# Mutations in a minibinder against a Rho guanine nucleotide exchange factor

Target, a Rho guanine nucleotide exchange factor from Eubacteriales (possibly a single domain): MTKEVMVTIAGLQAIGEDSEDQDAIELVHIGEYYKKNGNHYILFDEMMEGMAEPVRNIIKIKDRGLEIRKRGPVAAHMIFEEGSSRQSIYQVPYGSFQVETSTTSVRVAEDEQGLEVLITYQLAVNGRHCADCDIRVFVQSREEFCLD

Starting binder, 93 residues: SNVLRIRVRVRSRRRGRRRVRENVRAMIRAVLARLRDLGDDVDRVVVTLEDEDGDTEEYTFPASFFLSLLPLKENGADEEALVNVYFGLFLPR

Backbone model:
């Protein structure tokens, strides 16, 4: 894994991407990769429509867990650990939510193609169930054609 | 167990970040307009998206998903801000 990486986050089920067409929306980011003490760290900026500043993301990947920390106009610390429920405050410019992720499965695989994480979880907002979610995070070396 | 059923006309259900955002905006607008009048009596929202070709898709959401957006709107969030929350936090099926 090189320091510069591509980060693909898939499994956001938005309107217009239904089961008959099978494709989830993929969010692709350019980021930086670090490995420390067996944990994977990915840093990337997220530009959101209508915001003047980026949301800065840190993803930490463990054997059976994933954490996302957001800082900027959106602030959050979402924790996905297999078999546990975790709560955090999701802050946006116009308010905040108490979010809860009840994670049933985290699968982490690393090979020559990259690092893949599959997460199955339930999302609750302000104490009420809102969504059953599956997400895929895929991290791969940014391959550039070099003229060395 | 009350169900709100809404049909929303969209230009296209095709892929593309901009088109998907427009469809989500239309859905949020239509649903929140109806939920404000109905309040907490609604348990589920069923949205039928119909495109220009007449093709439809149906999605079911817990009403709580949309009810959590109303306080933001009252605090001044425009539709784009609500769409950002949808993609940033809510991943309905």
């Amino acid at each position: 894994m090189t320091k510069e990486v591509m980060v693909t986050i898939a499994g956001l089920q938005a309107i217009g991407e239904d089961s008959e067409d099978q494709d989830a929306i993929e969010l692709v980011h350019i980021g930086e990769y670090y490995k420390k003490n067996g944990n994977h760290y990915i840093l990337f900026d997220e530009m959101m429509e209508g915001m003047a500043e980026p949301v800065r993301n840190i993803i930490k990947i463990k054997d059976r867990g994933l954490e996302i920390r957001k800082r900027g106009p959106v602030a959050a610390h979402m924790i996905f650990e297999e078999g546990s429920s975790r709560q955090s405050i999701y802050q946006v410019p116009y308010g905040s939510f108490q979010v809860e992720t009840s994670t049933t499965s985290v699968r982490v695989a690393e090979d020559e193609q990259g690092l893949e994480v599959l997460i199955t979880y339930q999302l609750a907002v302000n104490g009420r169930h809102c969504a059953d979610c599956d997400i895929r995070v895929f991290v791969q070396s940014r391959e550039e054609f070099c003229l060395d | 167990s009350n169900v709100l059923r809404i049909r929303v006309r969209v230009r296209s259900r095709r892929r593309g970040r901009r088109r998907v955002r427009e469809n989500v905006r239309a859905m949020i607008r239509a649903v929140l307009a109806r939920l404000r009048d109905l309040g907490d009596d609604v348990d589920r929202v069923v949205v039928t998206l119909e495109d220009e070709d007449g093709d439809t898709e149906e999605y079911t959401f817990p009403a709580s998903f949309f009810l959590s957006l109303l306080p933001l709107k009252e605090n001044g969030a425009d539709e784009e801000a609500l769409v950002n929350v949808y993609f940033g936090l809510f991943l309905p099926r």

The site lay mostly on the target's strands, with nonpolar residues such as Ile25, Leu27, Phe97 and Leu123, and loops carrying Glu49 and Tyr94. The starting binder met it with three helices and two strands. All structures and effects on binding described here were computed, not measured.

## L49M

L49M was predicted to be neutral for binding. Leu49, on the binder's second strand, had rested against target Ile15, whereas methionine found no steady partner. That contact appeared dispensable, and the starting design remained the current lead.

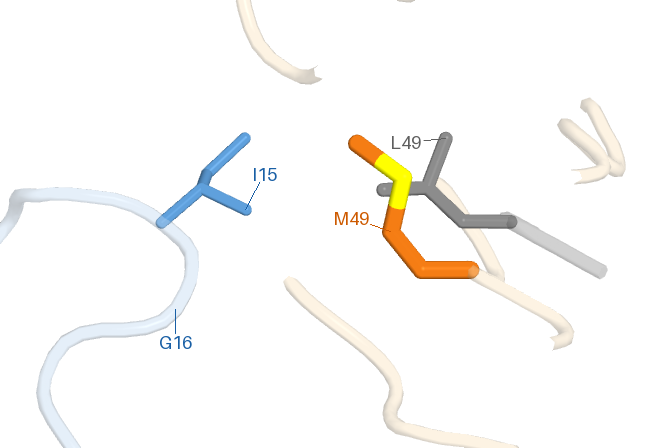
The L49M mutation near target Ile15 and Gly16, with the old side chain gray, the new one orange and target residues blue. Throughout, dashed lines are the polar contacts of just the one model drawn; the text follows the consensus of the predictions, so the two can differ.

## E57K, N84Q and P92E

In predicted binding, E57K, N84Q and P92E together were a step backward from the current lead. In the binder's third strand, Lys57 removed a like-charge pairing with target Asp18 but hardly reached it. Gln84 kept asparagine's contacts with target Met48 and the Glu49 backbone. In the tail, Glu92 met target Leu27 but sat near the acidic Glu46. Repulsion there may have hurt, though the pose also shifted and no single mutation could be blamed.

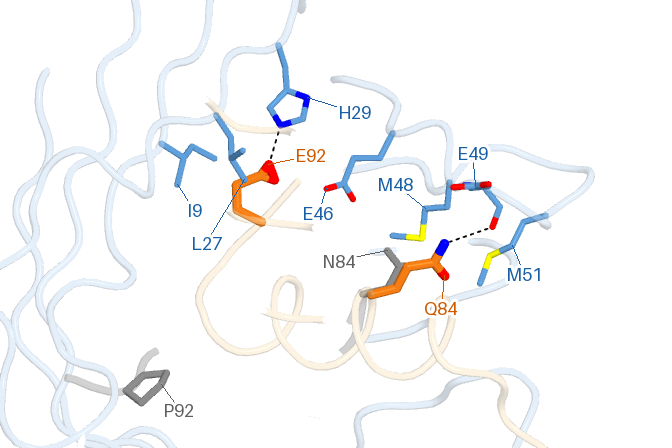
P92E and N84Q near target Leu27, Glu46, Met48 and Glu49, with the old binder laid onto the new pose.

## V20I

With V20I in place, the binder matched the current lead in predicted binding. Both side chains leaned from the first helix onto target Ile25, so the extra carbon seemed to add little. Valine stayed.

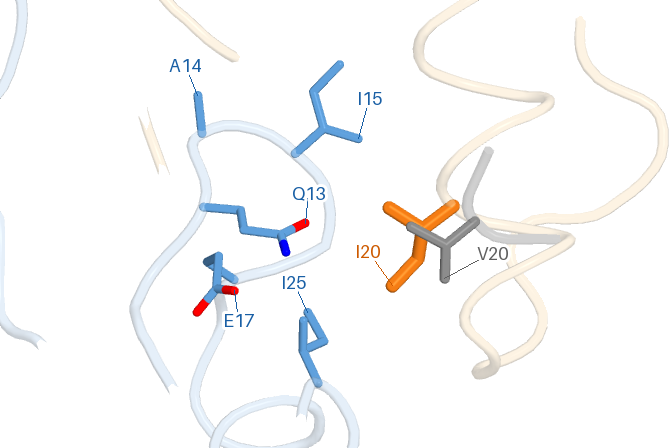
V20I beside target Ile15 and Ile25.

## R17Y

R17Y, in the binder's first helix, strengthened predicted binding. Arginine and tyrosine both lay against target Leu27, but an aromatic ring plausibly suited that nonpolar surface better. Salt bridges also appeared from binder Asp43 to target Arg128 and from binder Arg93 to target Glu46, so the gain may not have been purely local. This mutant became the current lead.

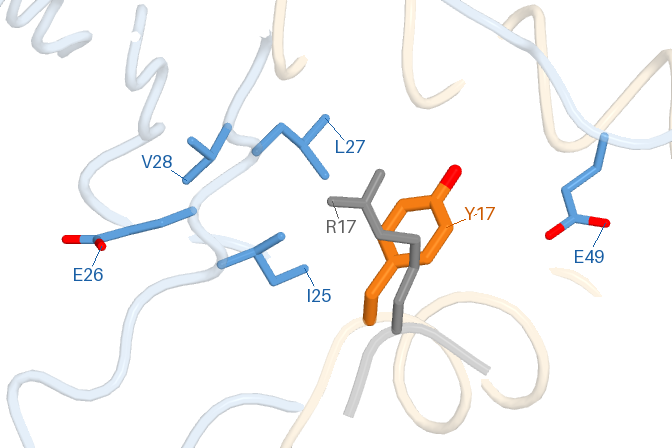
R17Y with target Ile25, Leu27 and Glu49.

## P92L

Predicted engagement of the target was unchanged in the P92L mutant. Binder Pro92 had touched target Ile135; leucine reached Met78 and Phe80 instead and made a backbone hydrogen bond to Lys70. Losses elsewhere, including the salt bridge to target Arg128, may have offset this. The mutation was not kept.

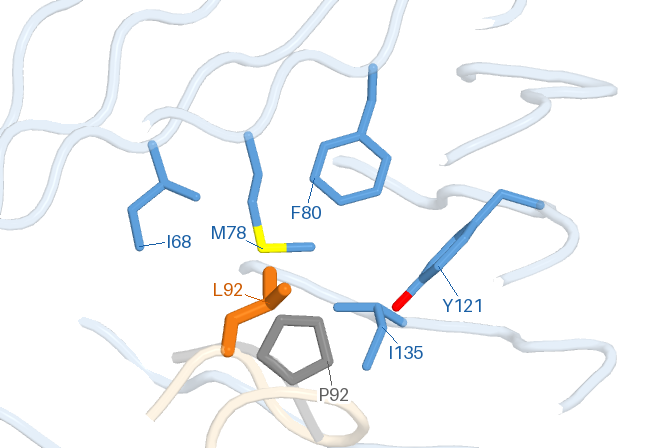
P92L among target Met78, Phe80 and Ile135.

## L91I

L91I amounted to a neutral mutation for predicted binding. In the binder's third helix, the side chain exchanged target Gly11 for Ile25. One aliphatic contact apparently served as well as the other, and leucine stayed.

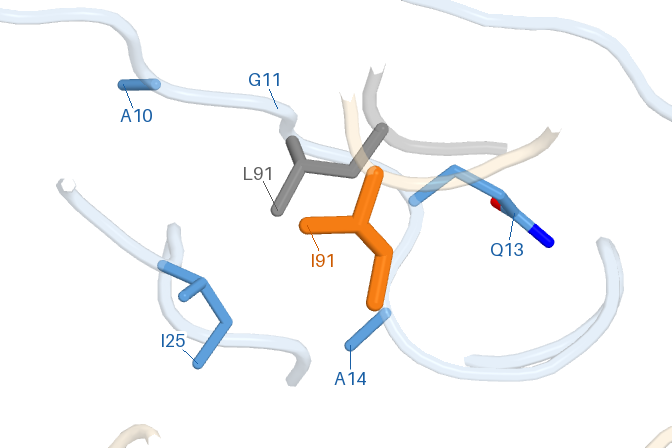
L91I near target Gly11 and Ile25.

## R19S

For predicted binding, R19S was neither a gain nor a loss against the current lead. Neither residue at this position in the binder's first helix held a steady target contact, which probably explained the indifference. Arginine was retained.

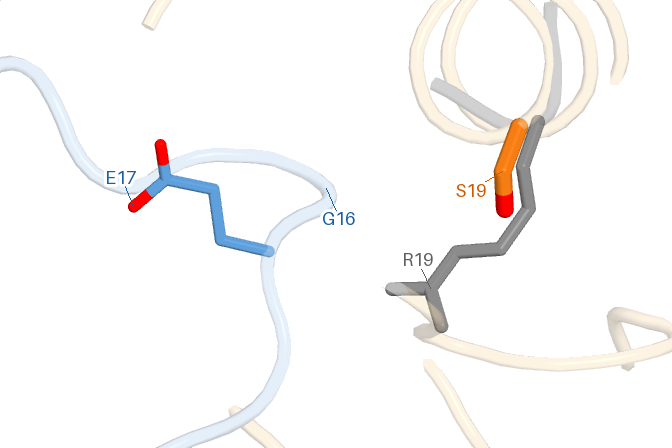
R19S with target Gly16 and Glu17.

## Y17E, L72F and R93Y

Carrying Y17E, L72F and R93Y, the binder was predicted to underperform the current lead. Glu17 still touched target Leu27, but put a charge against a nonpolar side chain. Phe72, in the second helix, spread further over the target's Val92 to Phe97 stretch than leucine had. Terminal Tyr93 gained target Ile9 but gave up the salt bridge to Glu46. Losing the ring at 17 was a plausible cause, though not an isolated one.

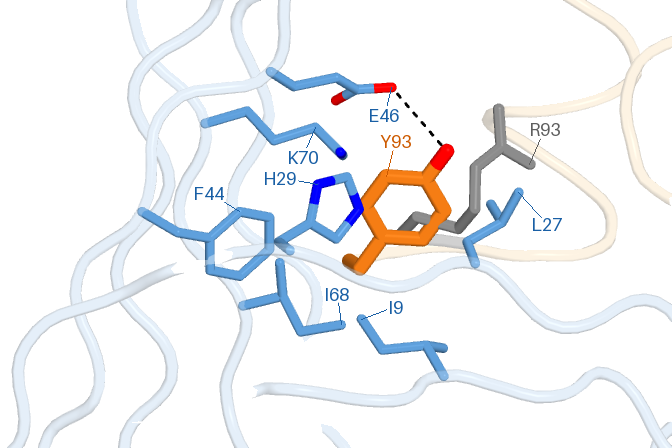
R93Y near target Ile9, Leu27, Glu46 and Lys70.

## Y17R, F87Y and P92G

Y17R, F87Y and P92G together left predicted binding as it was. Binder Arg17 lost target Leu27, position 87 had no steady partner with either ring, and Gly92 only grazed Ile135 and its neighbours. Binder Leu89 gained target Phe97 and Val99, perhaps compensating. Tyr17 was evidently not essential in every background, but the current lead stood.

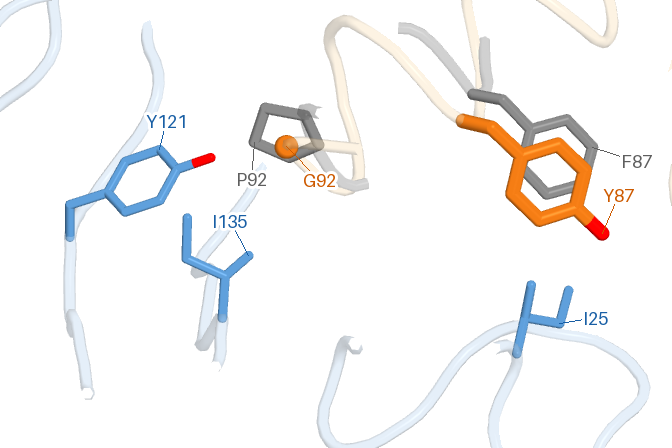
P92G and F87Y with target Ile25, Tyr121 and Ile135.

## V85L

Predicted engagement of the target waned in the V85L mutant. Val85, in the binder's third helix, had fitted against target Val92 and Phe97. Leucine kept Phe97 but traded Val92 for Tyr90, and distant contacts with target Ile15 and Arg128 disappeared. The longer side chain may have displaced the helix, so this spot seemed to prefer a compact residue.

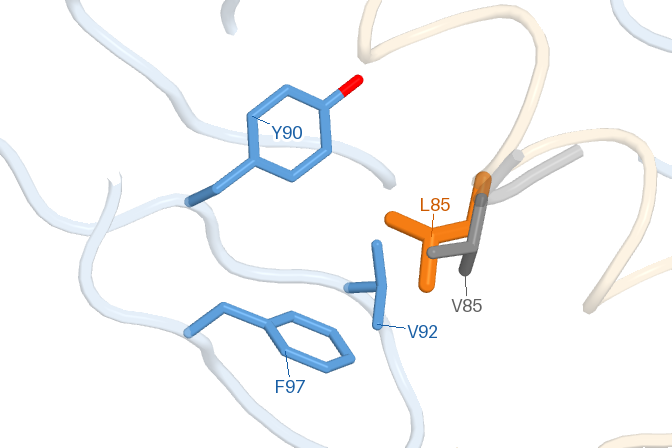
V85L against target Tyr90, Val92 and Phe97.

## F61L, P92L and R93Q

The combination of F61L, P92L and R93Q was a predicted upgrade to binding. On the binder's third strand, Leu61 gave up target Ile15 and only brushed Cys130. Leu92 kept Ile135 while adding Met78, Phe80 and a backbone hydrogen bond to Lys70. Gln93 lost the Glu46 salt bridge and its own bond to Lys70, but lay against Ile9 and Leu27 and hydrogen-bonded to His29.

Since P92L alone had been neutral, the gain apparently needed at least one companion mutation, perhaps through a better-seated tail. All three were carried forward in the current lead.

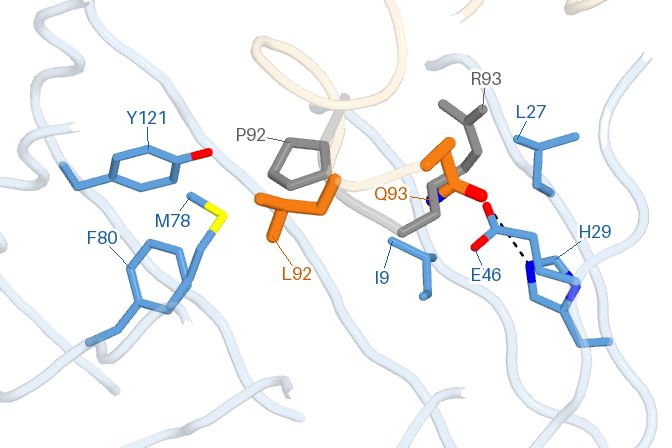
R93Q and P92L with target Ile9, Leu27, His29, Met78 and Phe80.

## R21K, S68F and L89M

In terms of predicted binding, R21K, S68F and L89M fell behind the current lead. Binder Lys21 nearly let go of target Glu49, and the salt bridge from binder Arg18 to that residue vanished. Phe68, in the second helix, added target Val125 to serine's Phe97 contact. Met89 kept target Tyr90 and swapped Val125 for Phe97 and Leu123. Crowding around Phe97 or the weaker hold on Glu49 could have been responsible.

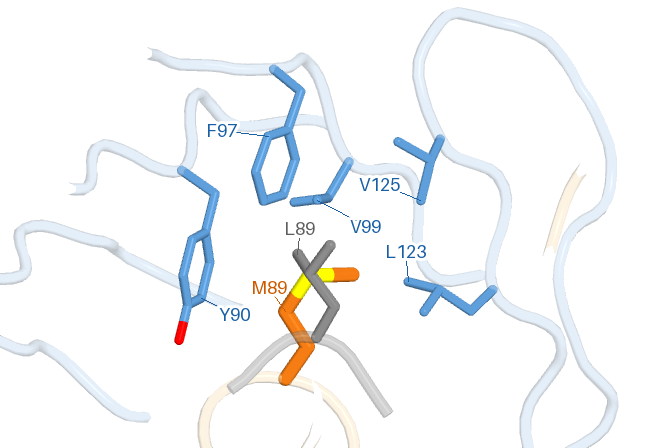
L89M among target Tyr90, Phe97, Leu123 and Val125.

## F87Y

With F87Y alone, the binder was expected to bind about as well as the current lead. From the third helix, phenylalanine had skimmed target Ile25, while tyrosine settled on Leu27. Binder Leu92 lost its hydrogen bond to target Lys70, possibly cancelling any benefit. Phenylalanine stayed.

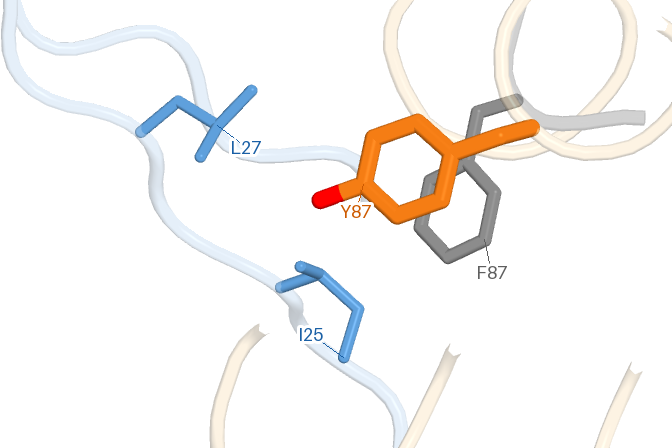
F87Y beside target Ile25 and Leu27.

## Q93L

Q93L, at the binder's C-terminus, left predicted binding unchanged. Leucine preserved the contacts with target Ile9 and Leu27 but could not hydrogen-bond to His29. Covering the nonpolar pair seemed sufficient, though glutamine was retained.

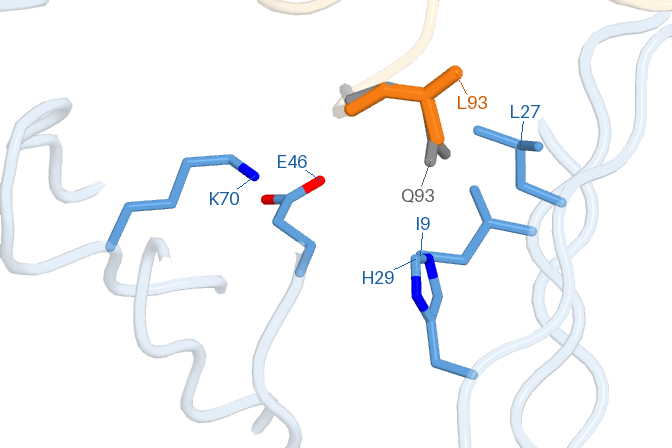
Q93L near target Ile9, Leu27 and His29.

## Y17K, R18Y and S68Q

The mutant combining Y17K, R18Y and S68Q engaged the target less well in the prediction. Binder Lys17 kept target Leu27 but lost Ile25. Tyr18 forfeited arginine's salt bridge to target Glu49 and found no replacement. Gln68 left target Phe97 to hydrogen-bond with Asn126. Each mutation surrendered a contact, so their shares of the loss were unclear.

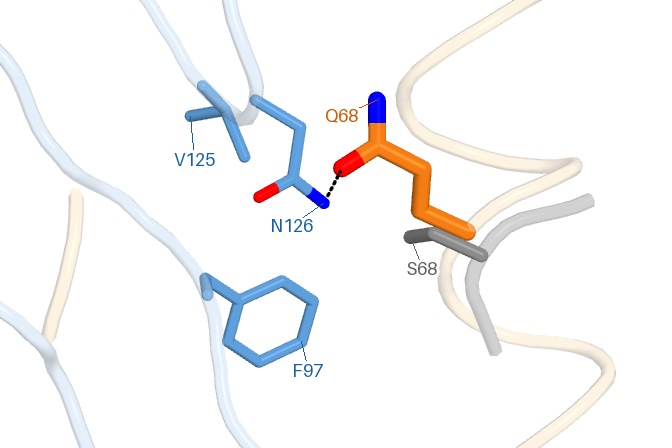
S68Q with target Phe97, Val125 and Asn126.

## F90E

F90E was a predicted downgrade to binding. Phe90, in the binder's third helix, had nestled against target Leu123, Cys130 and Ala131. Glutamate left that patch and made only glancing contact with Gln13, Tyr121 and Ile135. The likely cost was replacing a well-packed ring with a charge that prefers water.

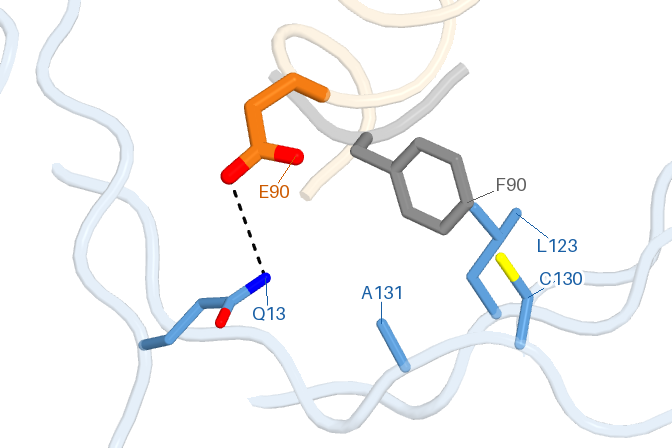
F90E near target Gln13, Leu123, Cys130 and Ala131.

## L91Y

In predicted binding, L91Y was an improvement over the current lead. Binder Leu91 had by then been resting on target Ile25. Tyrosine kept that contact, extended across Gly11 and Gln13, and hydrogen-bonded to Gln13. Glycine presumably left room for the ring, which offered reach and a polar tip that leucine and isoleucine lacked. This mutant became the current lead.

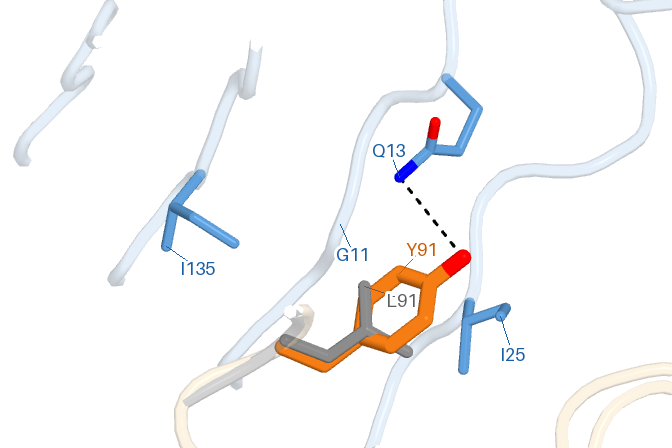
L91Y with target Gly11, Gln13 and Ile25.

## T60V

With T60V in place, the binder matched the current lead in predicted binding. Neither of these similarly shaped residues on the third strand made steady contact with the target, and threonine stayed.

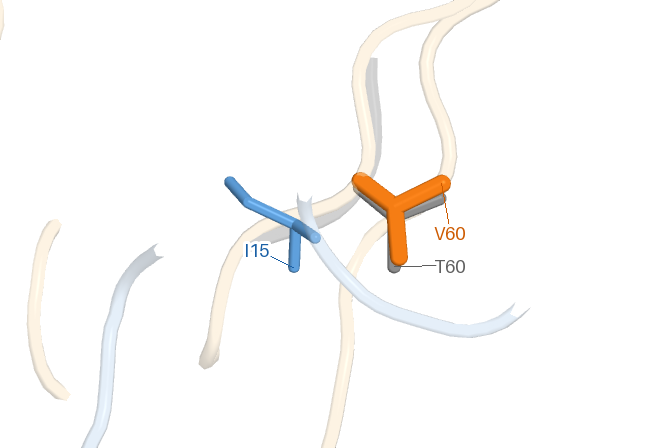
T60V with target Ile15.

## The final design and what the target favors

The best design carried R17Y, F61L, L91Y, P92L and R93Q. Its predicted binding was far better than the starting binder's, and its interface was modelled with confidence.

Final sequence: SNVLRIRVRVRSRRRGYRRVRENVRAMIRAVLARLRDLGDDVDRVVVTLEDEDGDTEEYTLPASFFLSLLPLKENGADEEALVNVYFGLFYLQ

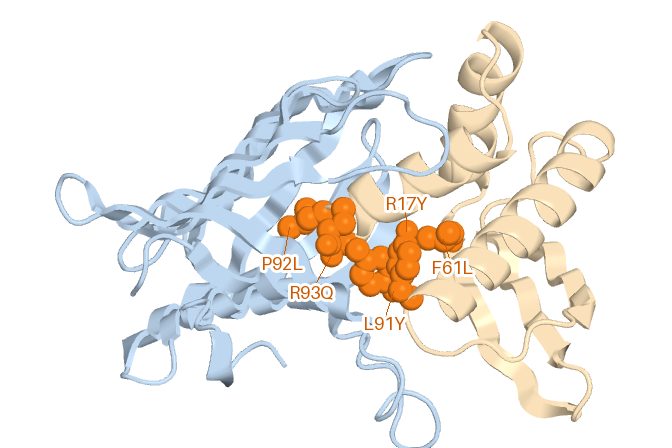
The final complex, with the target pale blue, the binder pale orange and side chains that differ from the start as orange spheres.

The predictions favored a largely nonpolar third helix and tail on the binder. Position 85 suited a compact valine against target Val92 and Phe97, position 90 a hydrophobic ring against Leu123, and position 91 a tyrosine reaching Gln13. Tyrosine was also favored at binder position 17, over target Ile25 and Leu27. Leucine at 92, facing target Met78 and Phe80, featured in a gain only alongside other mutations, while position 93 accepted glutamine or leucine.

Binder Leu72, Asn75 and Ala81 held target Tyr94, and Arg18 and Arg21 faced Glu49, although their individual value was never isolated. Binder positions 19, 20, 49, 60 and 87 tolerated the substitutions tried.

The predictions argued most clearly against leucine at binder position 85 and an acid at 90. With less certainty, since these came in combinations, they disfavored glutamate at 17 or 92, larger residues at 68, and loss of the arginines facing target Glu49.